# Side-chain replacements in a nanobody modelled against a MoaB/Mog domain protein

The target was a MoaB/Mog domain-containing protein from Chloroflexota.

Target sequence: MKYIVITVSDTSSFDAKKDLSGPEIIKFMGKENILLGKEIISDDVDKIISTFNKWLLVEDLDLILTTGGTGIGPRDVTPEATKKVIDYEIPGIPELMRVKNYLNTDYVSLSRAVAGVKSEKLIINLPGSIKAVQENLKIIYPLLKHAIELINGNTKH

Starting nanobody, numbered sequentially like the target: EVQLLESGGGLVQPGGSLRLSCAASGRTGSISAMGWFRQAPGKGREFVATINWSSGSTYYGDSVKGRFTISRDNSKNTAYLQMNSLRAEDTAVYYCAALLKSKKGGTRTTKNKYWGQGTQVTVSS

Modelled complex:
């Protein structure tokens, strides 16, 4: 899969060394996937939307992974920005993440993560911590290749 | 269902300026963003700039930040790229692109990304 990573964090936008979750996503995705770019941006809805619009125009991109801004805090706006750009949601993806993590912590009920599709590209919001990134990627990763095939019109099983 | 027409390309000396225009026609009421990409001979397509249609928020590629300015006129459905302090490295075909809004309860089958045919910019002494 060809993918990008967007870290949404006010702290990391001022100091890239503070972005620990973006590098963890890249480590998990490994050599079998192709990183086309990475972004570190502030928790600003217009900045997130503009960054999505940039990458949504790239033809040879399958997947956009965001990390951060999915909680209930006043600066958490990644789900709102994502909903403004996608054509439709895939509610089962964030539901699966919450269900599979519920045995570990009740705090997954506070996640507002969104997954959806725009311009034949899959967009998935991930939480901002290293541990949450690792756990959620393990859960969703087996689905990603097939989801991208379906989005591109390959419906054969 | 949306057509994009670029204009304003040409030959210019180093340090000169050009202004590109991209006029959208057809079902333009759903434009959410417009942008510019460029392709130099033997290279891949490079991001230049994008503008959010409603807010006017802009994003620039590192190679053009501070020299190029994207703007829009919502009443004319037109995006502009002001290119100042032009360099030989800016020589490319410049493509306009548009993204359309997602409809509430909308259909998955609607094409939502459109490209122009391109306009040549040549920076040469």
């Amino acid at each position: 899969m060809k993918y990008i990573v967007i870290t949404v964090s006010d702290t990391s936008s001022f100091d890239a060394k503070k972005d620990l979750s973006g590098p963890e996503i890249i480590k998990f995705m490994g050599k079998e996937n192709i990183l086309l770019g990475k972004e570190i941006i502030s928790d600003d809805v217009d900045k997130i939307i503009s960054t999505f619009n940039k990458w949504l125009l790239v033809e040879d991109l399958d997947l956009i992974l965001t990390t951060g801004g999915t909680g209930i805090g006043p600066r958490d706006v990644t789900p709102e920005a994502t909903k403004k750009v996608i054509d439709y949601e895939i509610p089962g993806i964030p539901e699966l993440m919450r269900v599979k993590n519920y045995l570990n912590t009740d705090y997954v009920s506070l996640s507002r993560a969104v997954a959806g599709v725009k311009s034949e590209k899959l967009i998935i919001n991930l939480p901002g911590s290293i541990k949450a990134v690792q756990e959620n990627l393990k859960i969703i990763y087996p689905l990603l290749k097939h989801a991208i095939e379906l989005i591109n019109g390959n419906t054969k099983h | 269902e949306v057509q994009l027409l670029e204009s304003g390309g040409g030959l210019v000396q180093p340090g000169g300026s050009l202004r590109l225009s991209c006029a959208a026609s057809g079902r333009t009421g759903s434009i959410s963003a417009m942008g510019w990409f460029r392709q130099a001979p033997g290279k891949g397509r490079e991001f230049v700039a994008t503008i959010n249609w409603s807010s006017g928020s802009t994003y620039y590629g590192d190679s053009v930040k501070g020299r190029f300015t994207i703007s829009r006129d919502n009443s004319k459905n037109t995006a502009y790229l002001q290119m100042n302090s032009l360099r030989a490295e800016d020589t490319a075909v410049y493509y306009c692109a548009a993204l359309l809004k997602s409809k509430k309860g909308g259909t998955r089958t609607t094409k939502n990304k459109y490209w122009g045919q391109g306009t040549q910019v040549t920076v040469s002494s």

All structures and binding effects described here were predicted by computation, and none was measured.

## 1. Lys101Arg

Binder Lys101, in CDR3, only grazed target Lys118. Binding computed for Lys101Arg was essentially unaltered, and the starting design remained the incumbent. Arginine kept both the positive charge and the marginal contact.

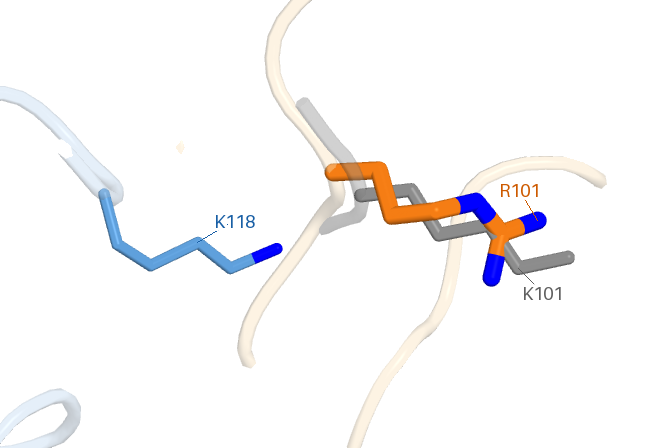
Lys101Arg beside target Lys118, with the old side chain gray, the new one orange and target residues blue. Here and below, any dashes link polar atoms that lie close in one sampled model; the text counts only contacts that most of the models share.

## 2. Gly105Ser

Gly105, in CDR3, had no persistent contact with the target. With Gly105Ser, the nanobody was predicted to bind about as strongly, so the incumbent stayed. Serine also made no lasting contact.

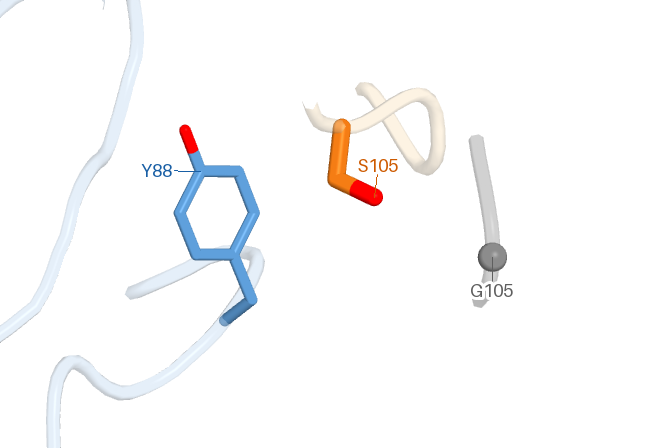
Gly105Ser, shown with target Tyr88.

## 3. Asn52Pro

Asn52, in CDR2, brushed target helix residues Ile49, Ser50 and Asn53. Asn52Pro greatly weakened the modelled interaction and was discarded. The variant could not be placed reliably on the target. Proline restricts the backbone and removes its amide hydrogen, which may have distorted CDR2.

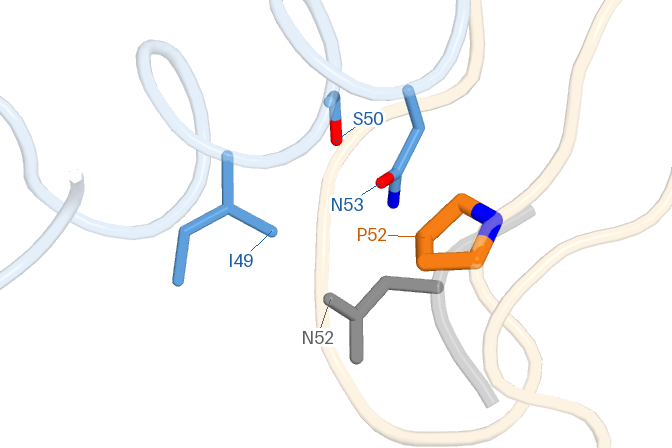
Asn52Pro near target Ile49, Ser50 and Asn53.

## 4. Ala98Thr

Ala98, at the base of CDR3, lightly touched target Leu57. The calculation for Ala98Thr gave similar binding, leaving the incumbent in place. The larger threonine still only skimmed Leu57.

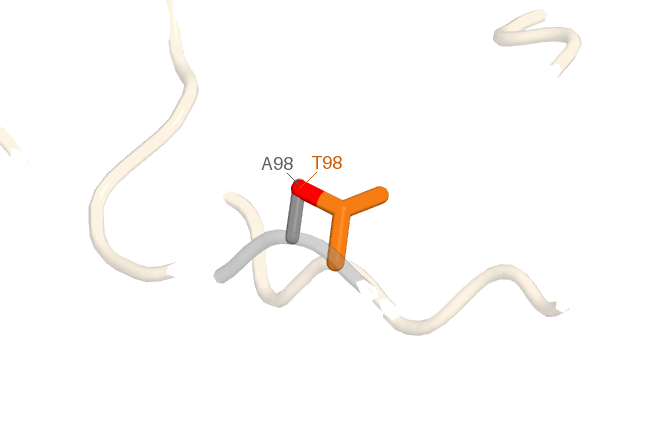
Ala98Thr, with no target residue close enough to draw.

## 5. Ala33Ser + Tyr59Leu + Arg108Leu

Ala33, in CDR1, rested against target Asn53. Tyr59, in CDR2, hydrogen-bonded to target Glu39 and lay across Ser50, Thr51 and Lys54, while Arg108, in CDR3, leaned on and hydrogen-bonded to target Tyr88.

So edited, the nanobody was expected to bind far less strongly and was dropped. No dependable complex emerged. Losing the tyrosine's ring and hydroxyl was a plausible cause, but no replacement was tested separately.

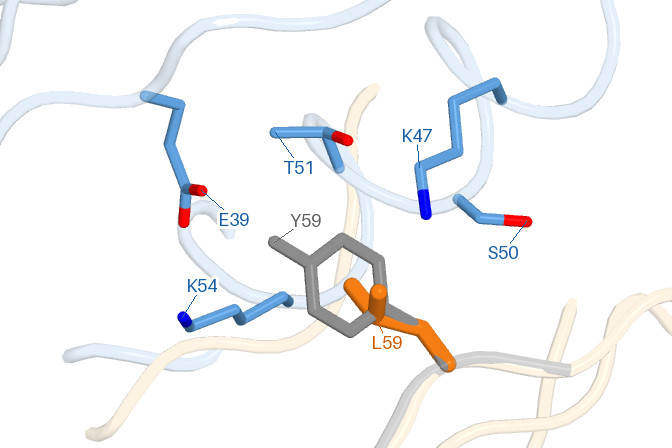
Tyr59Leu amid target Glu39, Ser50, Thr51 and Lys54.

## 6. Leu99Arg

Leu99, in CDR3, nestled against target Asn53, Leu56 and Leu57. Leu99Arg sharply weakened the predicted interaction and was not kept. Its binding geometry was unresolved. The two target leucines form a nonpolar patch, which probably needed a hydrophobic partner and accommodated a charge poorly.

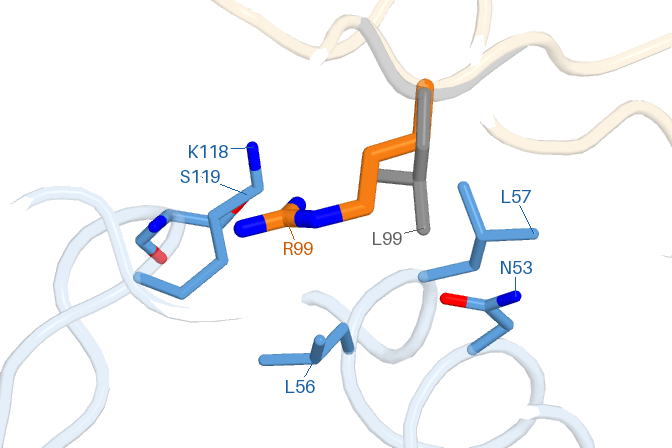
Leu99Arg facing target Asn53, Leu56 and Leu57.

## 7. Asn112Leu

Asn112, in CDR3, formed hydrogen bonds with target Asp87 and Ser119. Computed binding for Asn112Leu was much weaker, and the incumbent stood. The model found no convincing placement. Leucine's side chain cannot hydrogen-bond and presumably suited these polar neighbours badly.

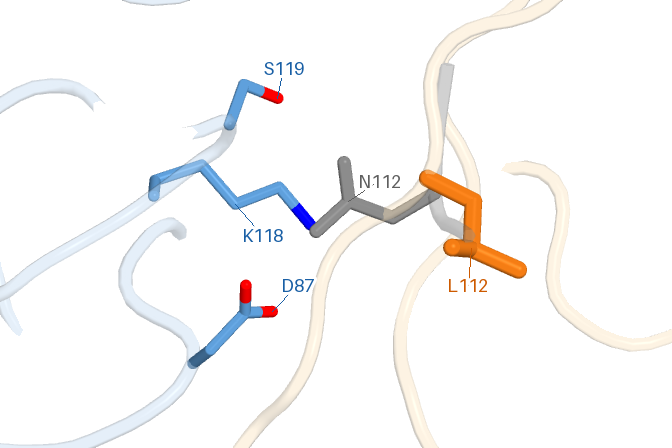
Asn112Leu beside target Asp87 and Ser119.

## 8. Asn112Ser

The same asparagine, linking target Asp87 and Ser119, was next replaced by serine. With Asn112Ser, the nanobody was predicted to bind more strongly, and this variant became the incumbent.

Serine retained the hydrogen bond to Ser119 but not to Asp87, and binder Arg108 lost its bond to target Tyr88. These losses did not explain the gain, although a smaller polar side chain may have fitted more easily.

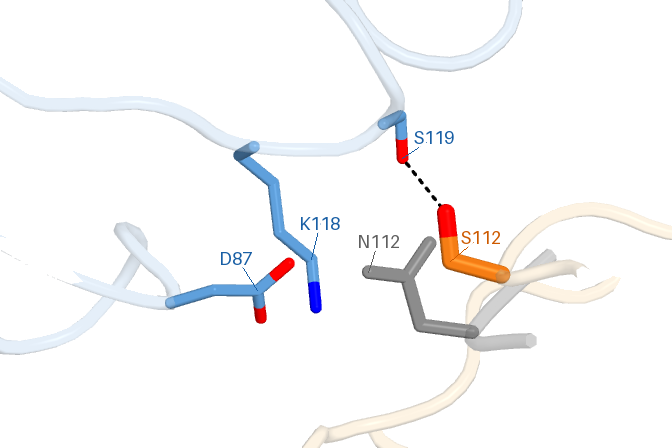
Asn112Ser beside target Asp87 and Ser119.

## 9. Leu99Ser

Leu99 covered target Asn53, Leu56 and Leu57. Leu99Ser severely weakened the modelled interaction and was set aside. No trustworthy arrangement was obtained. Since a small polar residue failed as the long charged one had, the loss of hydrophobic packing was the likely common cause.

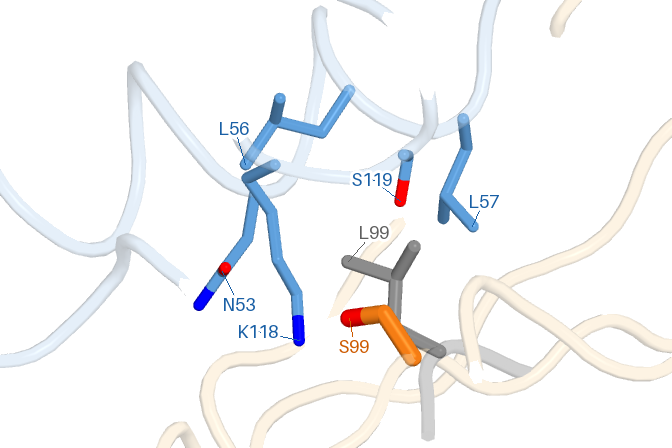
Leu99Ser facing target Asn53, Leu56 and Leu57.

## 10. Lys113Leu

Lys113, in CDR3, hydrogen-bonded to the backbone of target Leu56 and lay against Leu57, near the like-charged Lys121. Binding computed for Lys113Leu was far weaker, so the incumbent was retained. The variant had no well-defined position on the target. The lost backbone bond may have mattered in this sequence background, without being a general requirement.

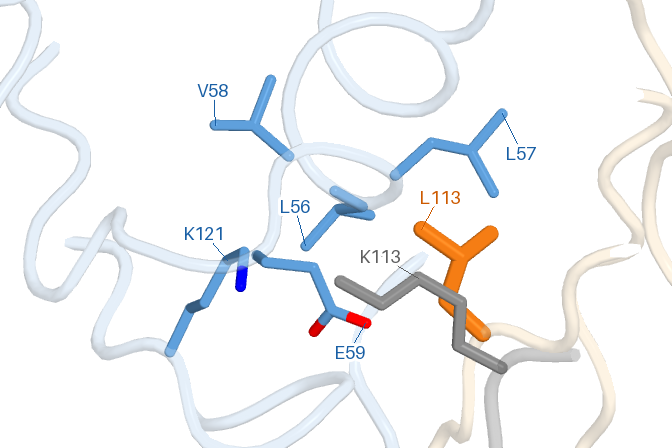
Lys113Leu near target Leu56, Leu57 and Lys121.

## 11. Ser102Pro

Ser102, in CDR3, touched and hydrogen-bonded to target Asp87. Carrying Ser102Pro, the nanobody was expected to bind more strongly and became the incumbent.

Proline settled against target Val85, the backbone of binder Lys103 hydrogen-bonded to Asp87, and binder Leu99 reached target Lys118. The ring probably added nonpolar contact while holding the loop in a favourable shape.

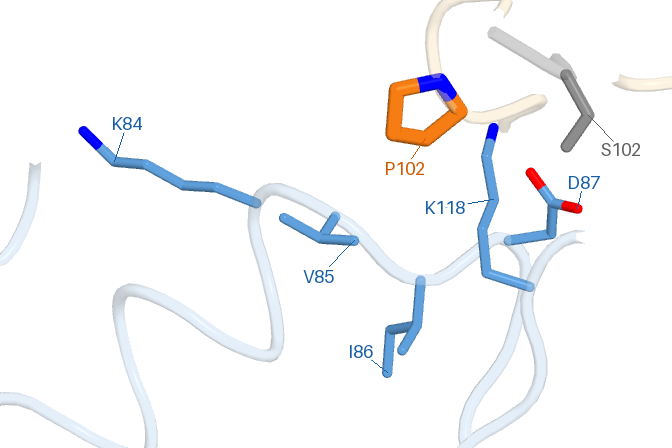
Ser102Pro beside target Val85 and Asp87.

## 12. Asn52Asp + Lys101Asp + Lys113Leu

Asn52 skimmed target Ile49 and Asn53, and Lys101 grazed target Asp87 and Lys118. Lys113 still contacted target Leu56 and Leu57, close to Lys121. Together, the replacements strengthened the predicted interaction, and all were carried into the new incumbent.

Asp52 hydrogen-bonded to target Asn53. Asp101 formed a salt bridge with target Lys118, despite the nearby negative Asp87. Leu113 rested on target Leu57 and Glu59, while binder Leu99 lost contact with Asn53 and Leu57. The new polar pairings may have offset a cost of Leu113, or the intervening Pro102 may have changed its setting. No single replacement could be credited.

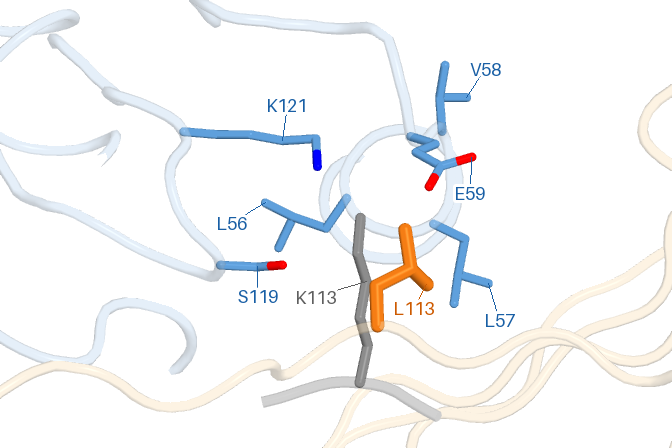
Lys113Leu near target Leu57, Glu59 and Lys121.

## 13. Thr50Leu + Asp101His + Ser112Thr

Thr50, in CDR2, lay against target Asn53 and Lys54. Asp101 paired with target Lys118, and Ser112 now rested on target Ser119. The calculation for this combination gave much weaker binding, and it was abandoned. The complex could not be modelled with confidence. Crowding at binder position 50 or 112 and loss of the salt bridge were possible causes that could not be separated.

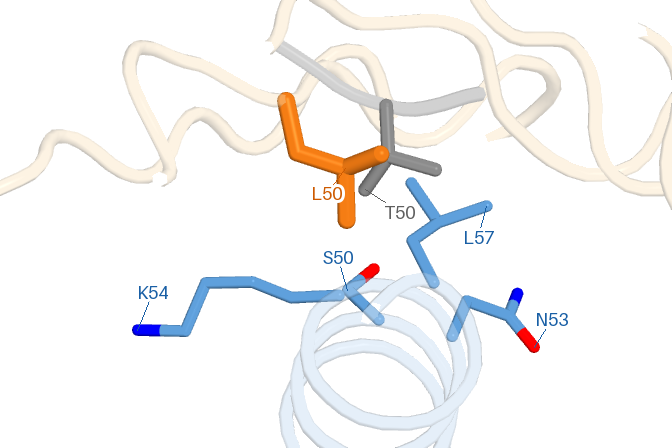
Thr50Leu amid target Ser50, Asn53, Lys54 and Leu57.

## 14. Arg108Pro

Arg108 no longer had any sustained target contact. With Arg108Pro, the nanobody was predicted to bind about as strongly, and the incumbent stayed. Proline made no stable contact either, suggesting that this position had become peripheral.

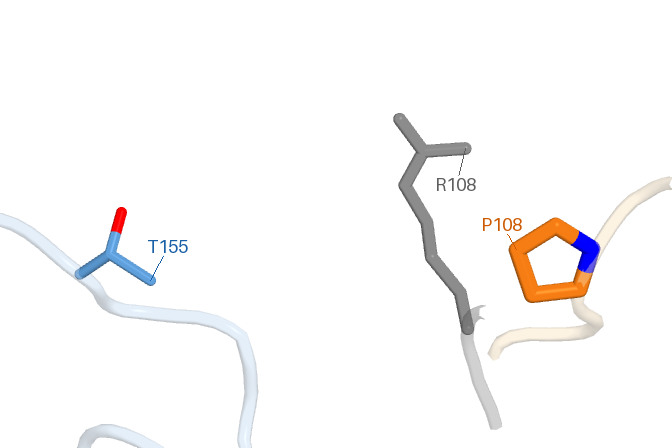
Arg108Pro, shown with target Thr155.

## 15. Ser57Tyr

Binder Ser57, in CDR2, touched target Asp46. Ser57Tyr strengthened the modelled interaction and was adopted into the incumbent.

Tyrosine spread across target Asp46, Lys47 and Ser50, and its broad ring probably covered helix surface that serine could not reach. The interface also shifted: framework Arg45 gained a salt bridge with target Glu59, binder Thr50 moved from target Lys54 to Leu57, and binder Asp52 met target Ser50. Binder Ala33 and Phe47 lost their contacts with target Asn53 and Lys54, respectively.

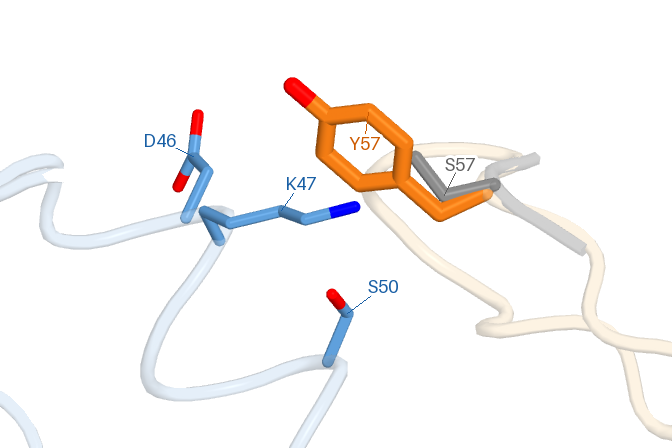
Ser57Tyr against target Asp46, Lys47 and Ser50.

## 16. Lys103Ser

Lys103, in CDR3, had no enduring contact with the target by this stage. Binding computed for Lys103Ser was about the same, and the incumbent was kept. Serine likewise found no partner, so the charge appeared dispensable.

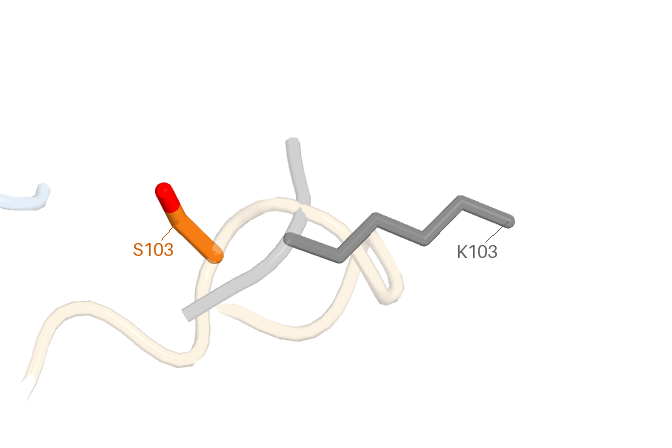
Lys103Ser, with no target residue close enough to draw.

## 17. Ser32Ala

Ser32, in CDR1, brushed target Asn53. With Ser32Ala, the nanobody was expected to bind much as before, leaving the incumbent unchanged. Alanine made the same slight contact, suggesting that the hydroxyl contributed little.

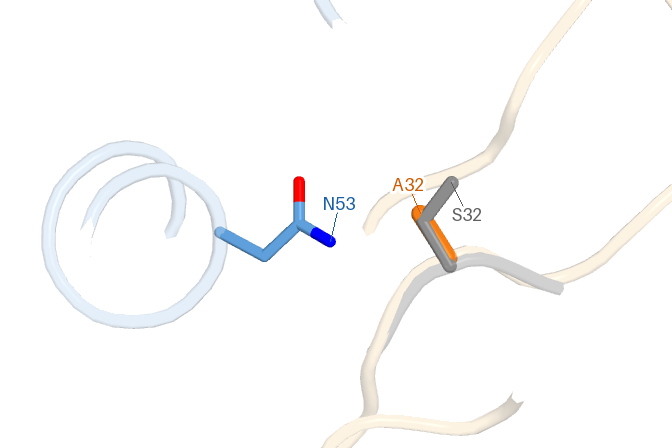
Ser32Ala near target Asn53.

## Final design and target preferences

The best design carried Asn52Asp + Ser57Tyr + Lys101Asp + Ser102Pro + Asn112Ser + Lys113Leu. It had a confidently modelled interface and was predicted to bind far better than the starting nanobody.

Final sequence: EVQLLESGGGLVQPGGSLRLSCAASGRTGSISAMGWFRQAPGKGREFVATIDWSSGYTYYGDSVKGRFTISRDNSKNTAYLQMNSLRAEDTAVYYCAALLDPKKGGTRTTKSLYWGQGTQVTVSS

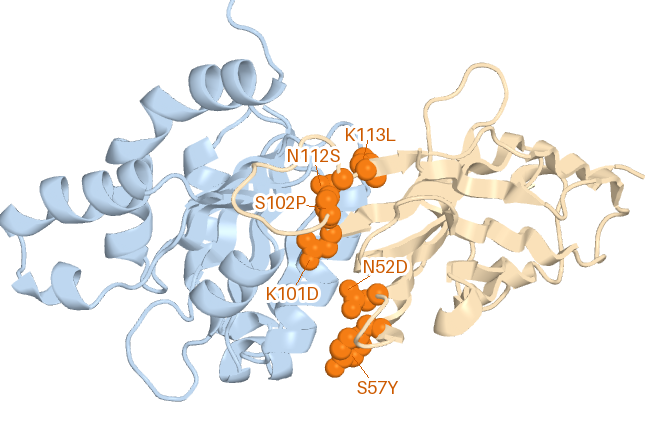
The final complex, with the target pale blue, the binder pale orange and side chains differing from the start as orange spheres.

The predictions favoured hydrophobic cover around target Leu56 and Leu57. In the final model, binder Leu99 contacted both, with Phe37, Thr50 and Leu113 also gathered on Leu57. Along the polar part of that helix, they favoured broad, hydrogen-bonding side chains: binder Tyr57 covered target Asp46, Lys47 and Ser50, while Tyr59 bonded to Ser50 and lay on Lys54. Binder Asp52 bonded to target Asn53, and Arg45 paired with target Glu59.

In CDR3, the predictions favoured proline at 102 and a small polar residue at 112, although neither kept a steady contact in the final model. The backbone of binder Leu100 hydrogen-bonded to target Lys118. Asp101's salt bridge did not persist, and Asp52, Asp101 and Leu113 were supported only as a set. The predictions argued against arginine or serine at binder position 99, proline at 52, leucine at 112, and Lys113Leu without its accompanying changes.